# A nanobody against an MmcQ/YjbR family protein

The starting design is a 126-residue nanobody set against helices and adjoining loops of an MmcQ/YjbR family DNA-binding protein from an unclassified Salinibacterium. Every structure and binding outcome here is computed rather than measured.

Target, possibly one domain of the full protein: MLAPALETVLDDLPGAQPSYPFGPGTRVYKVGGRIFALCSDRGTSISLKCDPIESEGLRRAFPGITPGYHLNKQHWITVALDGNVPEDLVLELTASSYRLVFNALTRAQRAWVLANPHD

Starting nanobody: QVQLVESGGGSVQAGGSLRLSCAASGNIDSIKYFGWFRQAPGKEREGVAALYKLLDIPYYADSVKGRFTVSLDNAKNTVYLQMNSLKPEDTALYYCAAAKTKRGLFLGPGSGIDYWGQGTQVTVSA

Backbone model:
């Protein structure tokens, strides 16, 4: 249900694997045991970690970007995948979310992820 | 086929800087990751830095984080490793690497790397 480019990026990020910890309705991507993306099962939205200041600007610029659904609204956004938010921006925001979560891991966790990129 | 040619190695005093270049040619579109590895005398080869090509996401070994920067010039198909604040323990043969998948590229011995350069020597004197 996700666009091919987005699914490819999510699958290519080191240590990123899909799972369904909340049941089949939400696909969750983690790195080092921490969530960086939540996708609706229909591929209609993706929730991503985002810097609060950057989030505010994005939400003002794009009606399709809203505060994170059922998440810390200061640090998470939900991006509608209906084509109104440009695909390049969706990919950039996905990479940015991964980066924020990966960089917050401990030194040992980062080393393990990079040694085991397909896990 | 992808060919990787490193340059920019040499000798420098501790605290100095060097920039390594890796010119990539051939079927570049098949490459998802570039990496830099190094091997010091008597030691195993280790990953130093890696770059996810599509989104320009860099990764670093802790020993070089804050001192080294990996980057890509897409127009020239050239990967750089800017090495600042060099230390004698950075002395090694440095290899450019490229991988079609995420497996084995990162901060281990490079078992999943698809293409290797021939290496360029970096020597840092006290």
């Amino acid at each position: 249900m996700l666009a091919p480019a987005l699914e490819t990026v999510l699958d290519d990020l080191p240590g990123a694997q899909p799972s369904y910890p909340f049941g089949p309705g939400t696909r969750v991507y983690k790195v080092g045991g921490r969530i960086f993306a939540l996708c609706s099962d229909r591929g209609t939205s993706i929730s991503l970690k985002c810097d609060p200041i950057e989030s505010e600007g994005l939400r003002r610029a794009f009606p399709g970007i809203t505060p994170g659904y059922h998440l810390n609204k200061q640090h998470w956004i939900t991006v509608a995948l209906d084509g109104n938010v440009p695909e390049d921006l969706v990919l950039e925001l996905t990479a940015s979310s991964y980066r924020l979560v990966f960089n917050a891991l401990t030194r040992a966790q980062r080393a393990w992820v990079l040694a085991n990129p397909h896990d | 086929q992808v060919q990787l040619v490193e340059s920019g190695g040499g000798s420098v005093q501790a605290g100095g800087s060097l920039r390594l270049s890796c010119a990539a040619s051939g079927n570049i579109d098949s490459i998802k990751y570039f990496g830099w590895f190094r091997q010091a005398p008597g030691k195993e080869r280790e990953g130093v830095a890696a770059l996810y090509k599509l989104l320009d996401i860099p990764y670093y070994a802790d020993s070089v984080k804050g001192r080294f920067t990996v980057s890509l010039d897409n127009a020239k198909n050239t990967v750089y490793l800017q090495m600042n604040s060099l230390k004698p323990e950075d002395t090694a043969l440095y290899y450019c690497a490229a991988a079609k998948t995420k497996r084995g590229l990162f901060l281990g011995p490079g078992s999943g790397i698809d293409y290797w350069g021939q290496g360029t020597q970096v020597t840092v004197s006290a």

Numbering runs sequentially along each chain, without an antibody scheme. The binder's CDR1 meets the end of a target helix and the loop beyond it: K32 forms a salt bridge with D12, while Y33 hydrogen-bonds to the D12 backbone and rests on P14. In CDR2, Y52 hydrogen-bonds to target D12 and lies against D12 and L13. Binder L55 covers V9 and A95, I57 also meets A95, and Y59 sits among target P14, Y98, F102 and L114.

From CDR3, K102 hydrogen-bonds to the target backbone at D11 and L13, and F106 and L107 lean on L114. Framework D62 pairs with target R107 and R110, and binder K65 lies near the like charge of R110. Each trial modifies the best design so far, called the reference, and all substitutions are in the binder.

Trial 1. Given L107N, the model expects diminished binding. The leucine lies against target L114, and the asparagine variant has no reliable pose. Trading a nonpolar contact for a polar amide is a plausible cost in this background. The starting design remains the reference.

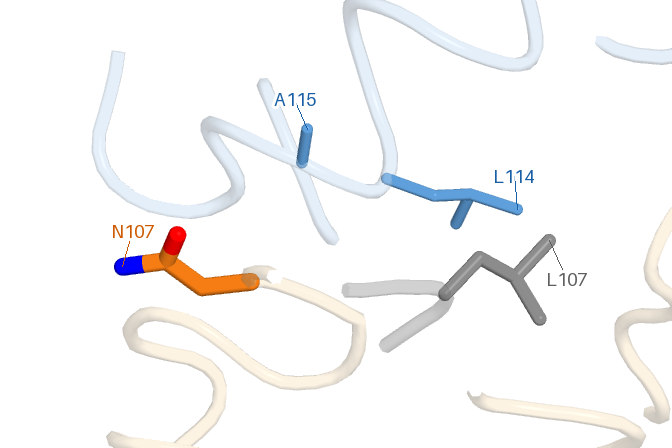
L107N laid onto the earlier pose near target L114 and A115, with the old side chain gray, the new one orange and target residues blue. Only one of the repeated predictions is pictured each time, with dashes for its possible hydrogen bonds; the description keeps to bonds found in a majority of the models.

Trial 2. With L55F, Y59F and L107N, the prediction is an improvement on the reference. F55 keeps the leucine's contacts with target V9 and A95, extends to L91 and E92, and makes a backbone hydrogen bond to R99. F59 keeps the tyrosine's four partners, N107 only grazes L114 and A115, and binder Y52 loses its hydrogen bond to D12. The broader coverage by F55 is an attractive explanation, but neither phenylalanine is tested alone. All three substitutions carry forward, including the one that scored against the design by itself.

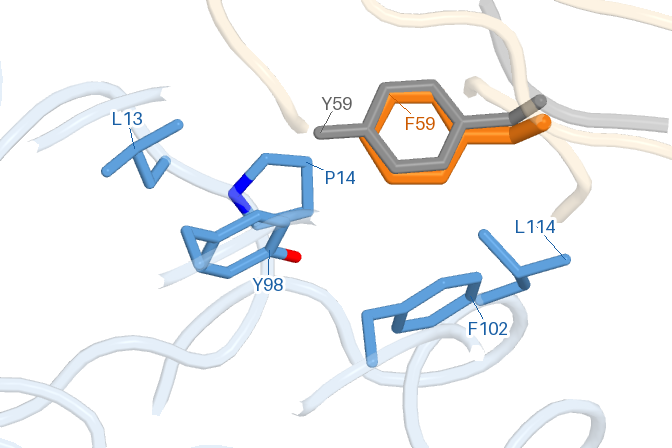
Y59F with target L13, P14, Y98, F102 and L114.

Trial 3. Applied to the new reference, Y52F, D56Y and F106S are predicted to disfavor binding strongly. No dependable pose remains. Beforehand, Y52 lies on target D12 and L13, F106 lies on L114, and D56 has no steady partner. Losing a hydroxyl, adding a bulky ring or shrinking a nonpolar contact could each matter, and the trial cannot separate them.

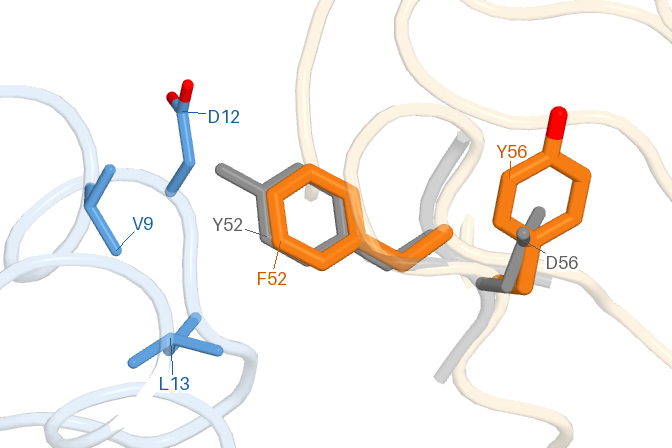
Y52F and D56Y with target V9, D12 and L13.

Trial 4. Given F59Y, K100P and L105F, the model expects much weaker binding. It cannot place the variant with confidence. F59Y restores a tyrosine that the starting design accommodates, which shifts suspicion toward CDR3. There, K100 has no lasting target contact and L105 just brushes P14, so a proline or a larger ring may act by reshaping the loop.

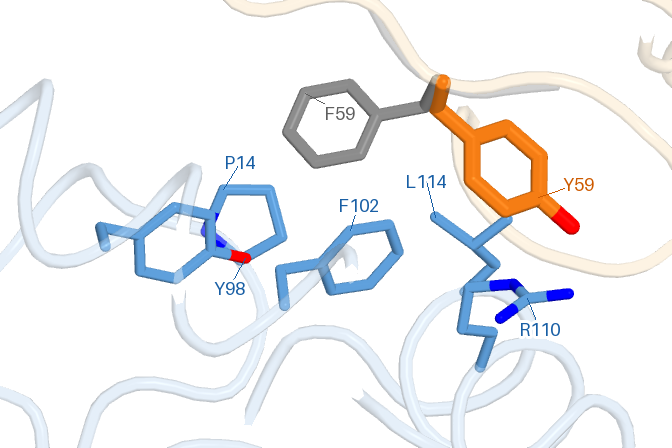
F59Y laid onto the earlier pose, with target P14, Y98, F102, R110 and L114.

Trial 5. For Y33R, the prediction is a large regression. The tyrosine hydrogen-bonds to the backbone of target D12 and rests on P14, whereas the arginine variant finds no settled pose. Aromatic rings stack well on proline, and a flexible, charged chain is probably a poor replacement despite the acidic residues nearby.

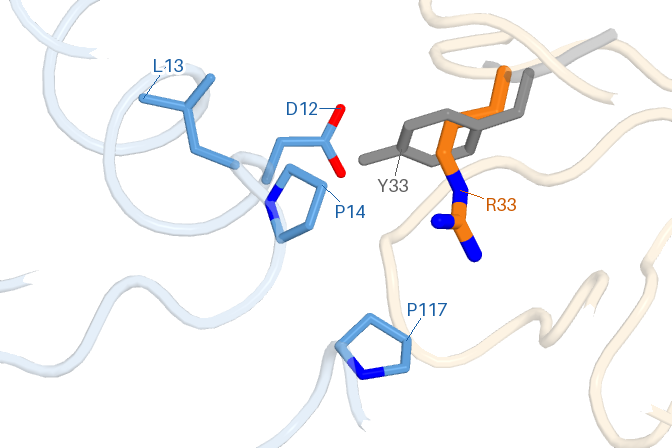
Y33R with target D12, L13, P14 and P117.

Trial 6. Applied to the reference, L54R is predicted to favor binding strongly. The leucine only skims target V9, and the arginine only skims V9 and L91. Elsewhere, binder I57 gains contact with target Y98. These small changes do not explain so large an effect. Arginine may suit an exposed rim position better, or complement the acidic surroundings, but no new salt bridge appears. R54 joins the reference.

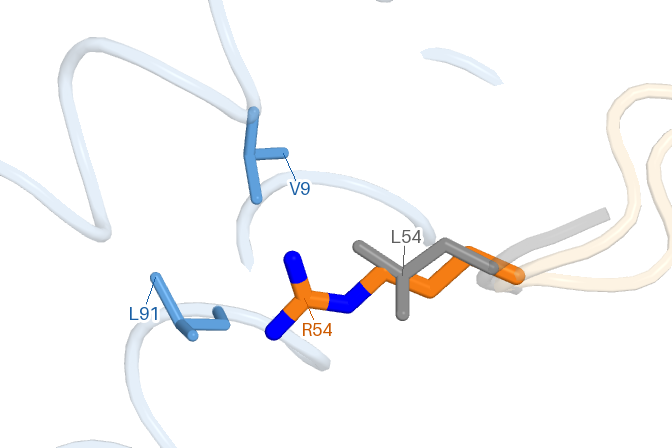
L54R with target V9 and L91.

Trial 7. Given F55D, the model expects sharply diminished binding. The phenylalanine spans target V9, L91, E92 and A95, and without it the pose becomes uncertain. Aspartate is too short and polar to cover this largely nonpolar patch, and it would probably bring a negative charge close to E92.

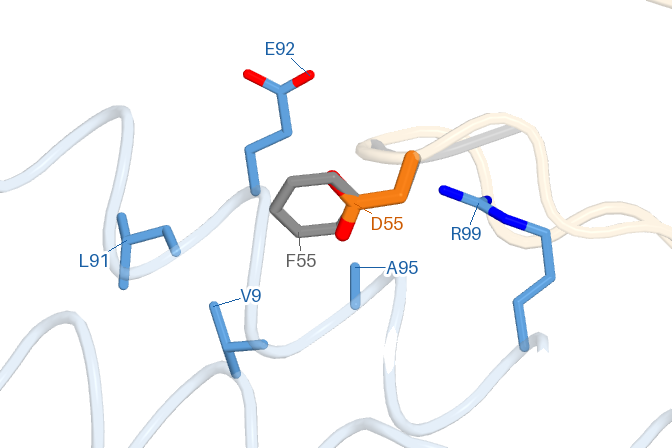
F55D with target V9, L91, E92, A95 and R99.

Trial 8. For Y33I, the prediction is a regression from the reference. Isoleucine holds no steady target contact, giving up both the hydrogen bond to D12 and the ring contact with P14. Binder K102 and L105 close onto P14, and K102 also meets H118, but Y52 comes off D12. Nonpolar character alone seems insufficient at position 33, where the shorter, branched side chain probably lacks reach.

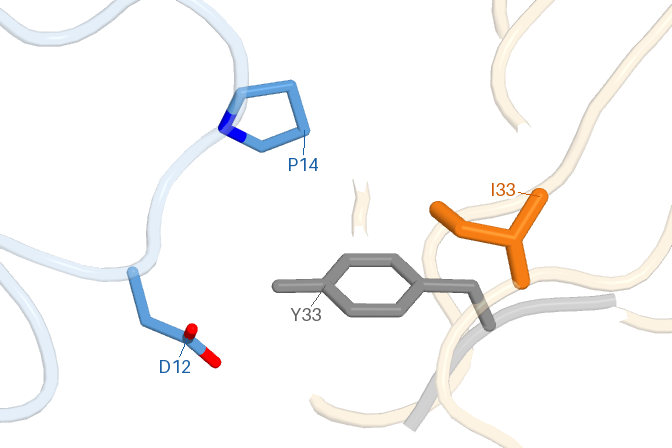
Y33I with target D12 and P14.

Trial 9. Together, K32R, Y52W and F55V are predicted to disfavor binding heavily. The variant has no trustworthy pose. The substitutions alter the salt bridge to target D12, enlarge the ring over D12 and L13, and shrink the side chain covering V9, L91, E92 and A95. Each keeps its broad chemical class, which suggests that shape matters, though none can be singled out.

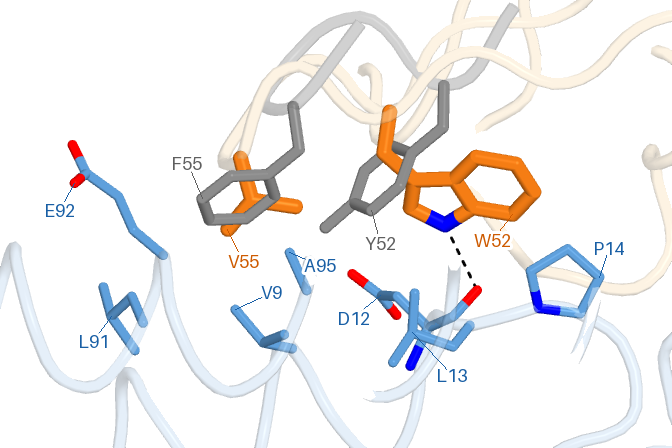
F55V and Y52W with target V9, D12, L13, P14, L91, E92 and A95.

Trial 10. Given F59S, K102R and L105R, the model expects far weaker binding. Of the phenylalanine's four partners, S59 keeps only target L114. R102 forms a salt bridge with D119 in place of the lysine's backbone hydrogen bonds to D11 and L13, and position 105 goes from grazing P14 to grazing N116. Vacating the nonpolar site at 59 is a likely cost, but the three effects are entangled.

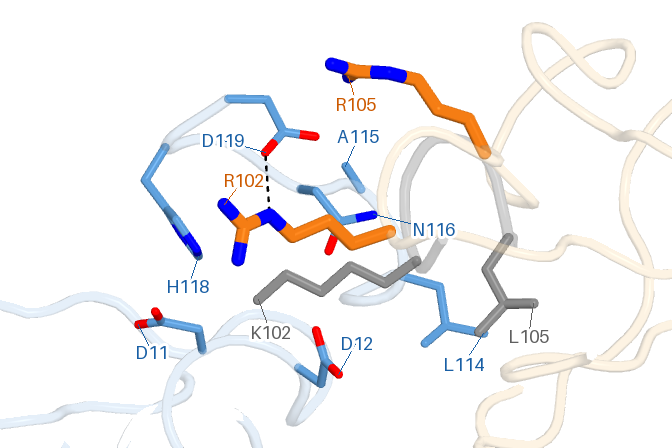
K102R and L105R with target D11, D12, L114, A115, N116, H118 and D119.

Trial 11. For Y33W, the prediction is essentially no change. Tryptophan stays on target P14 but loses the hydrogen bond to the D12 backbone. Binder Y52 regains its hydrogen bond to D12, I57 moves from Y98 to A95, and K102 gains contact with D12 while losing its bond to L13. Alongside the arginine and isoleucine results, this suggests that an aromatic face on P14 is the main need at position 33. The reference keeps tyrosine.

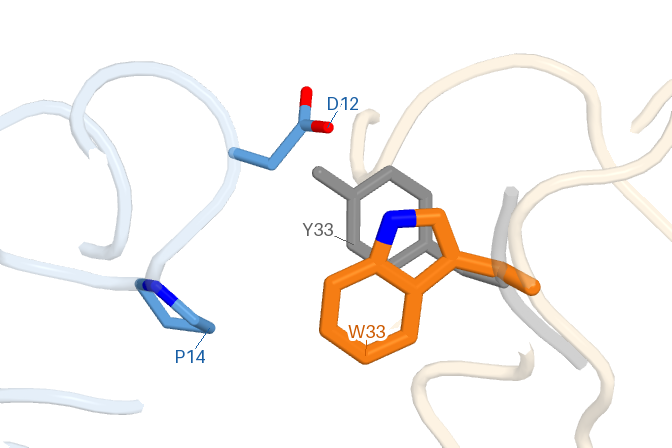
Y33W with target D12 and P14.

Trial 12. Applied to the reference, Y52A is predicted to disfavor binding strongly. The tyrosine lies across target D12 and L13, while alanine makes no consistent contact. A new hydrogen bond from binder K102 to the H118 backbone does not compensate. Since Y52 has no hydrogen bond to D12 in the reference, the loss probably comes from removing the ring's bulk.

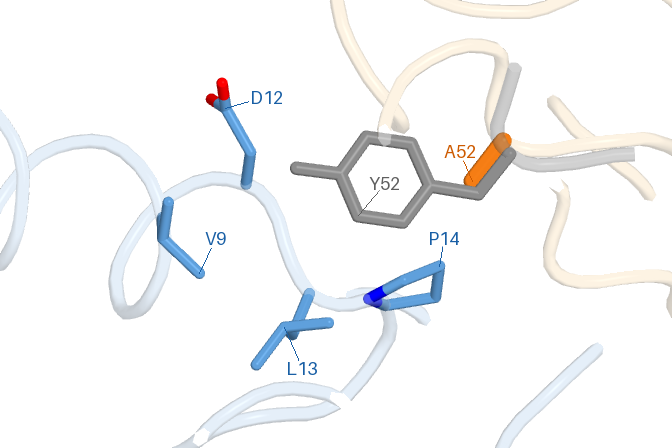
Y52A with target V9, D12, L13 and P14.

Trial 13. Given K102R alone, the model expects improved binding. Arginine retains the lysine's hydrogen bonds to the target backbone at D11 and L13, adds one to A16, lies against P14 and forms a salt bridge with D119. Its guanidinium group can donate hydrogen bonds in several directions, which likely suits the loop's exposed carbonyls. The setback in trial 10 therefore seems to depend on the accompanying substitutions. R102 carries forward.

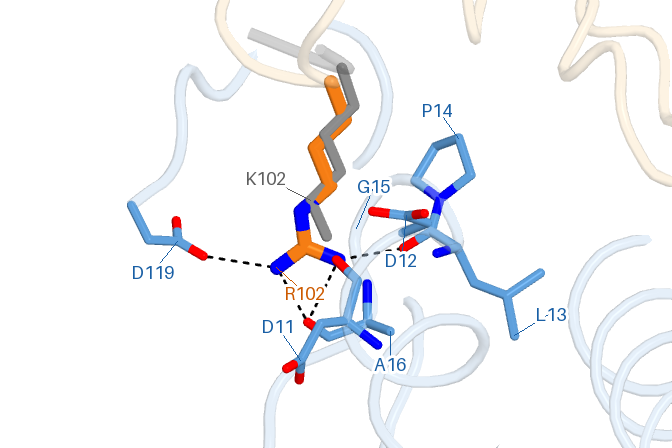
K102R with target D11, D12, L13, P14, G15, A16 and D119.

Trial 14. For F55Y, the prediction is a large regression. Adding one hydroxyl to the ring that covers target V9, L91, E92 and A95 leaves no convincing pose. The site may lack room for the oxygen, or may bury it without a partner. Together with the aspartate result, this points to a need for a wholly nonpolar side chain.

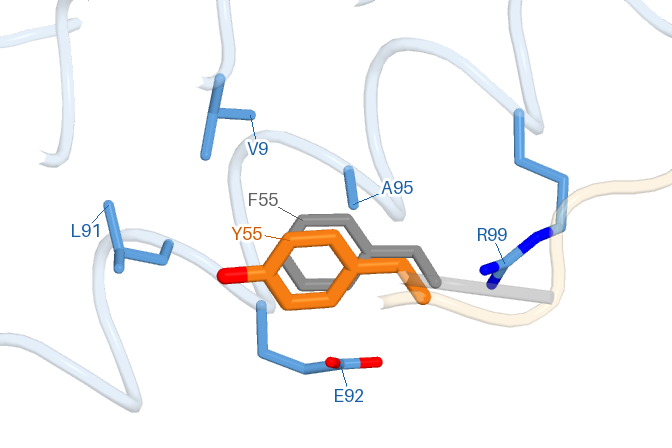
F55Y with target V9, L91, E92, A95 and R99.

Trial 15. In combination, Y52E, D56L and L105F are predicted to disfavor binding severely. In the current reference, Y52 lies on target D12, L13 and P14, and L105 on P14. Both replacements lose those contacts, and position 56 still has no steady partner. Binder K32 no longer packs against D12, and R102 exchanges its A16 hydrogen bond for one to D12 and meets H118. Binder D62 gains a salt bridge with R107. Losing the ring at 52 fits the alanine result, and glutamate may also repel D12, but the blame cannot be apportioned.

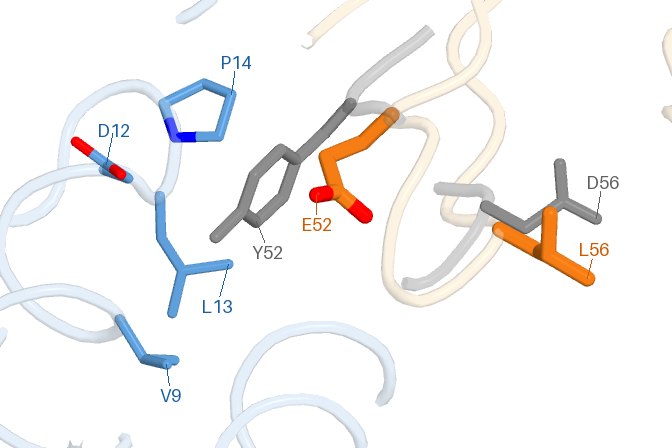
Y52E and D56L with target V9, D12, L13 and P14.

Trial 16. Given I57V, the model expects greatly diminished binding. Valine is only one carbon smaller and still meets target Y98, although binder Y52 loses contact with P14. The extra carbon may help seat CDR2, but the contacts hardly account for the size of the drop.

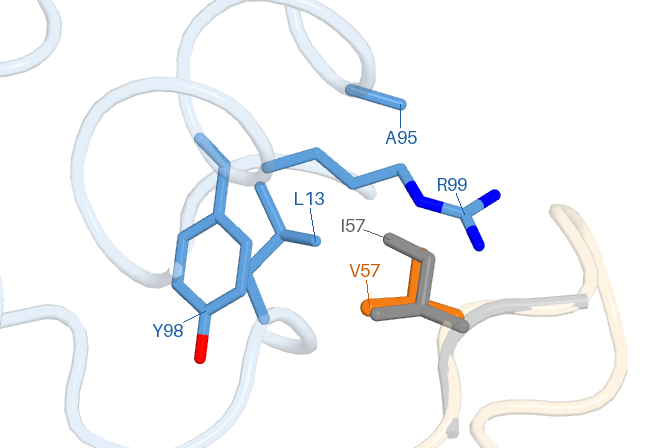
I57V with target L13, A95, Y98 and R99.

Trial 17. For Y52G, the prediction is a large regression. Glycine removes the whole side chain lying over target D12, L13 and P14, and no firm pose emerges. As with alanine, the missing ring is the likely cause, perhaps compounded by a more flexible backbone.

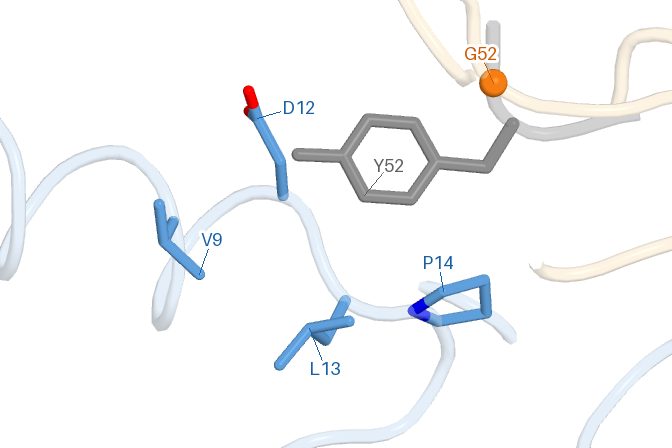
Y52G with target V9, D12, L13 and P14.

The best design is that of trial 13, carrying L54R, L55F, Y59F, K102R and L107N. Its interface is modelled with confidence, and its predicted binding is far better than that of the start.

Final nanobody: QVQLVESGGGSVQAGGSLRLSCAASGNIDSIKYFGWFRQAPGKEREGVAALYKRFDIPFYADSVKGRFTVSLDNAKNTVYLQMNSLKPEDTALYYCAAAKTRRGLFNGPGSGIDYWGQGTQVTVSA

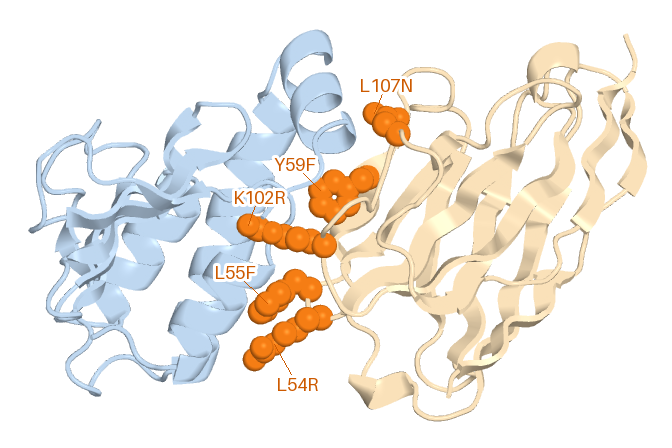
The final complex, with the target pale blue, the binder pale orange and side chains that differ from the start as orange spheres.

Against this target, the predictions favor a binder that surrounds the D11 to A16 stretch with rings and hydrogen-bond donors. That means tyrosine or tryptophan at 33 on target P14, tyrosine at 52 across D12, L13 and P14, and arginine at 102, linking the loop backbone to D119. Binder K32 supplies a salt bridge to D12, although it is never varied alone.

On the neighboring helices, the predictions favor nonpolar side chains that fit closely: phenylalanine at 55 over target V9, L91, E92 and A95, and isoleucine at 57 against Y98. An aromatic ring at 59 fills the site formed by P14, Y98, F102 and L114, with binder F106 also on L114, though neither position is tested in isolation. At the rim, arginine is preferred to leucine at 54 for reasons the contacts leave open.

The changes to avoid are non-aromatic residues at 33, small residues at 52, polar groups at 55 and shortening at 57. Even one added hydroxyl or one missing carbon in CDR2 can bring a large predicted loss.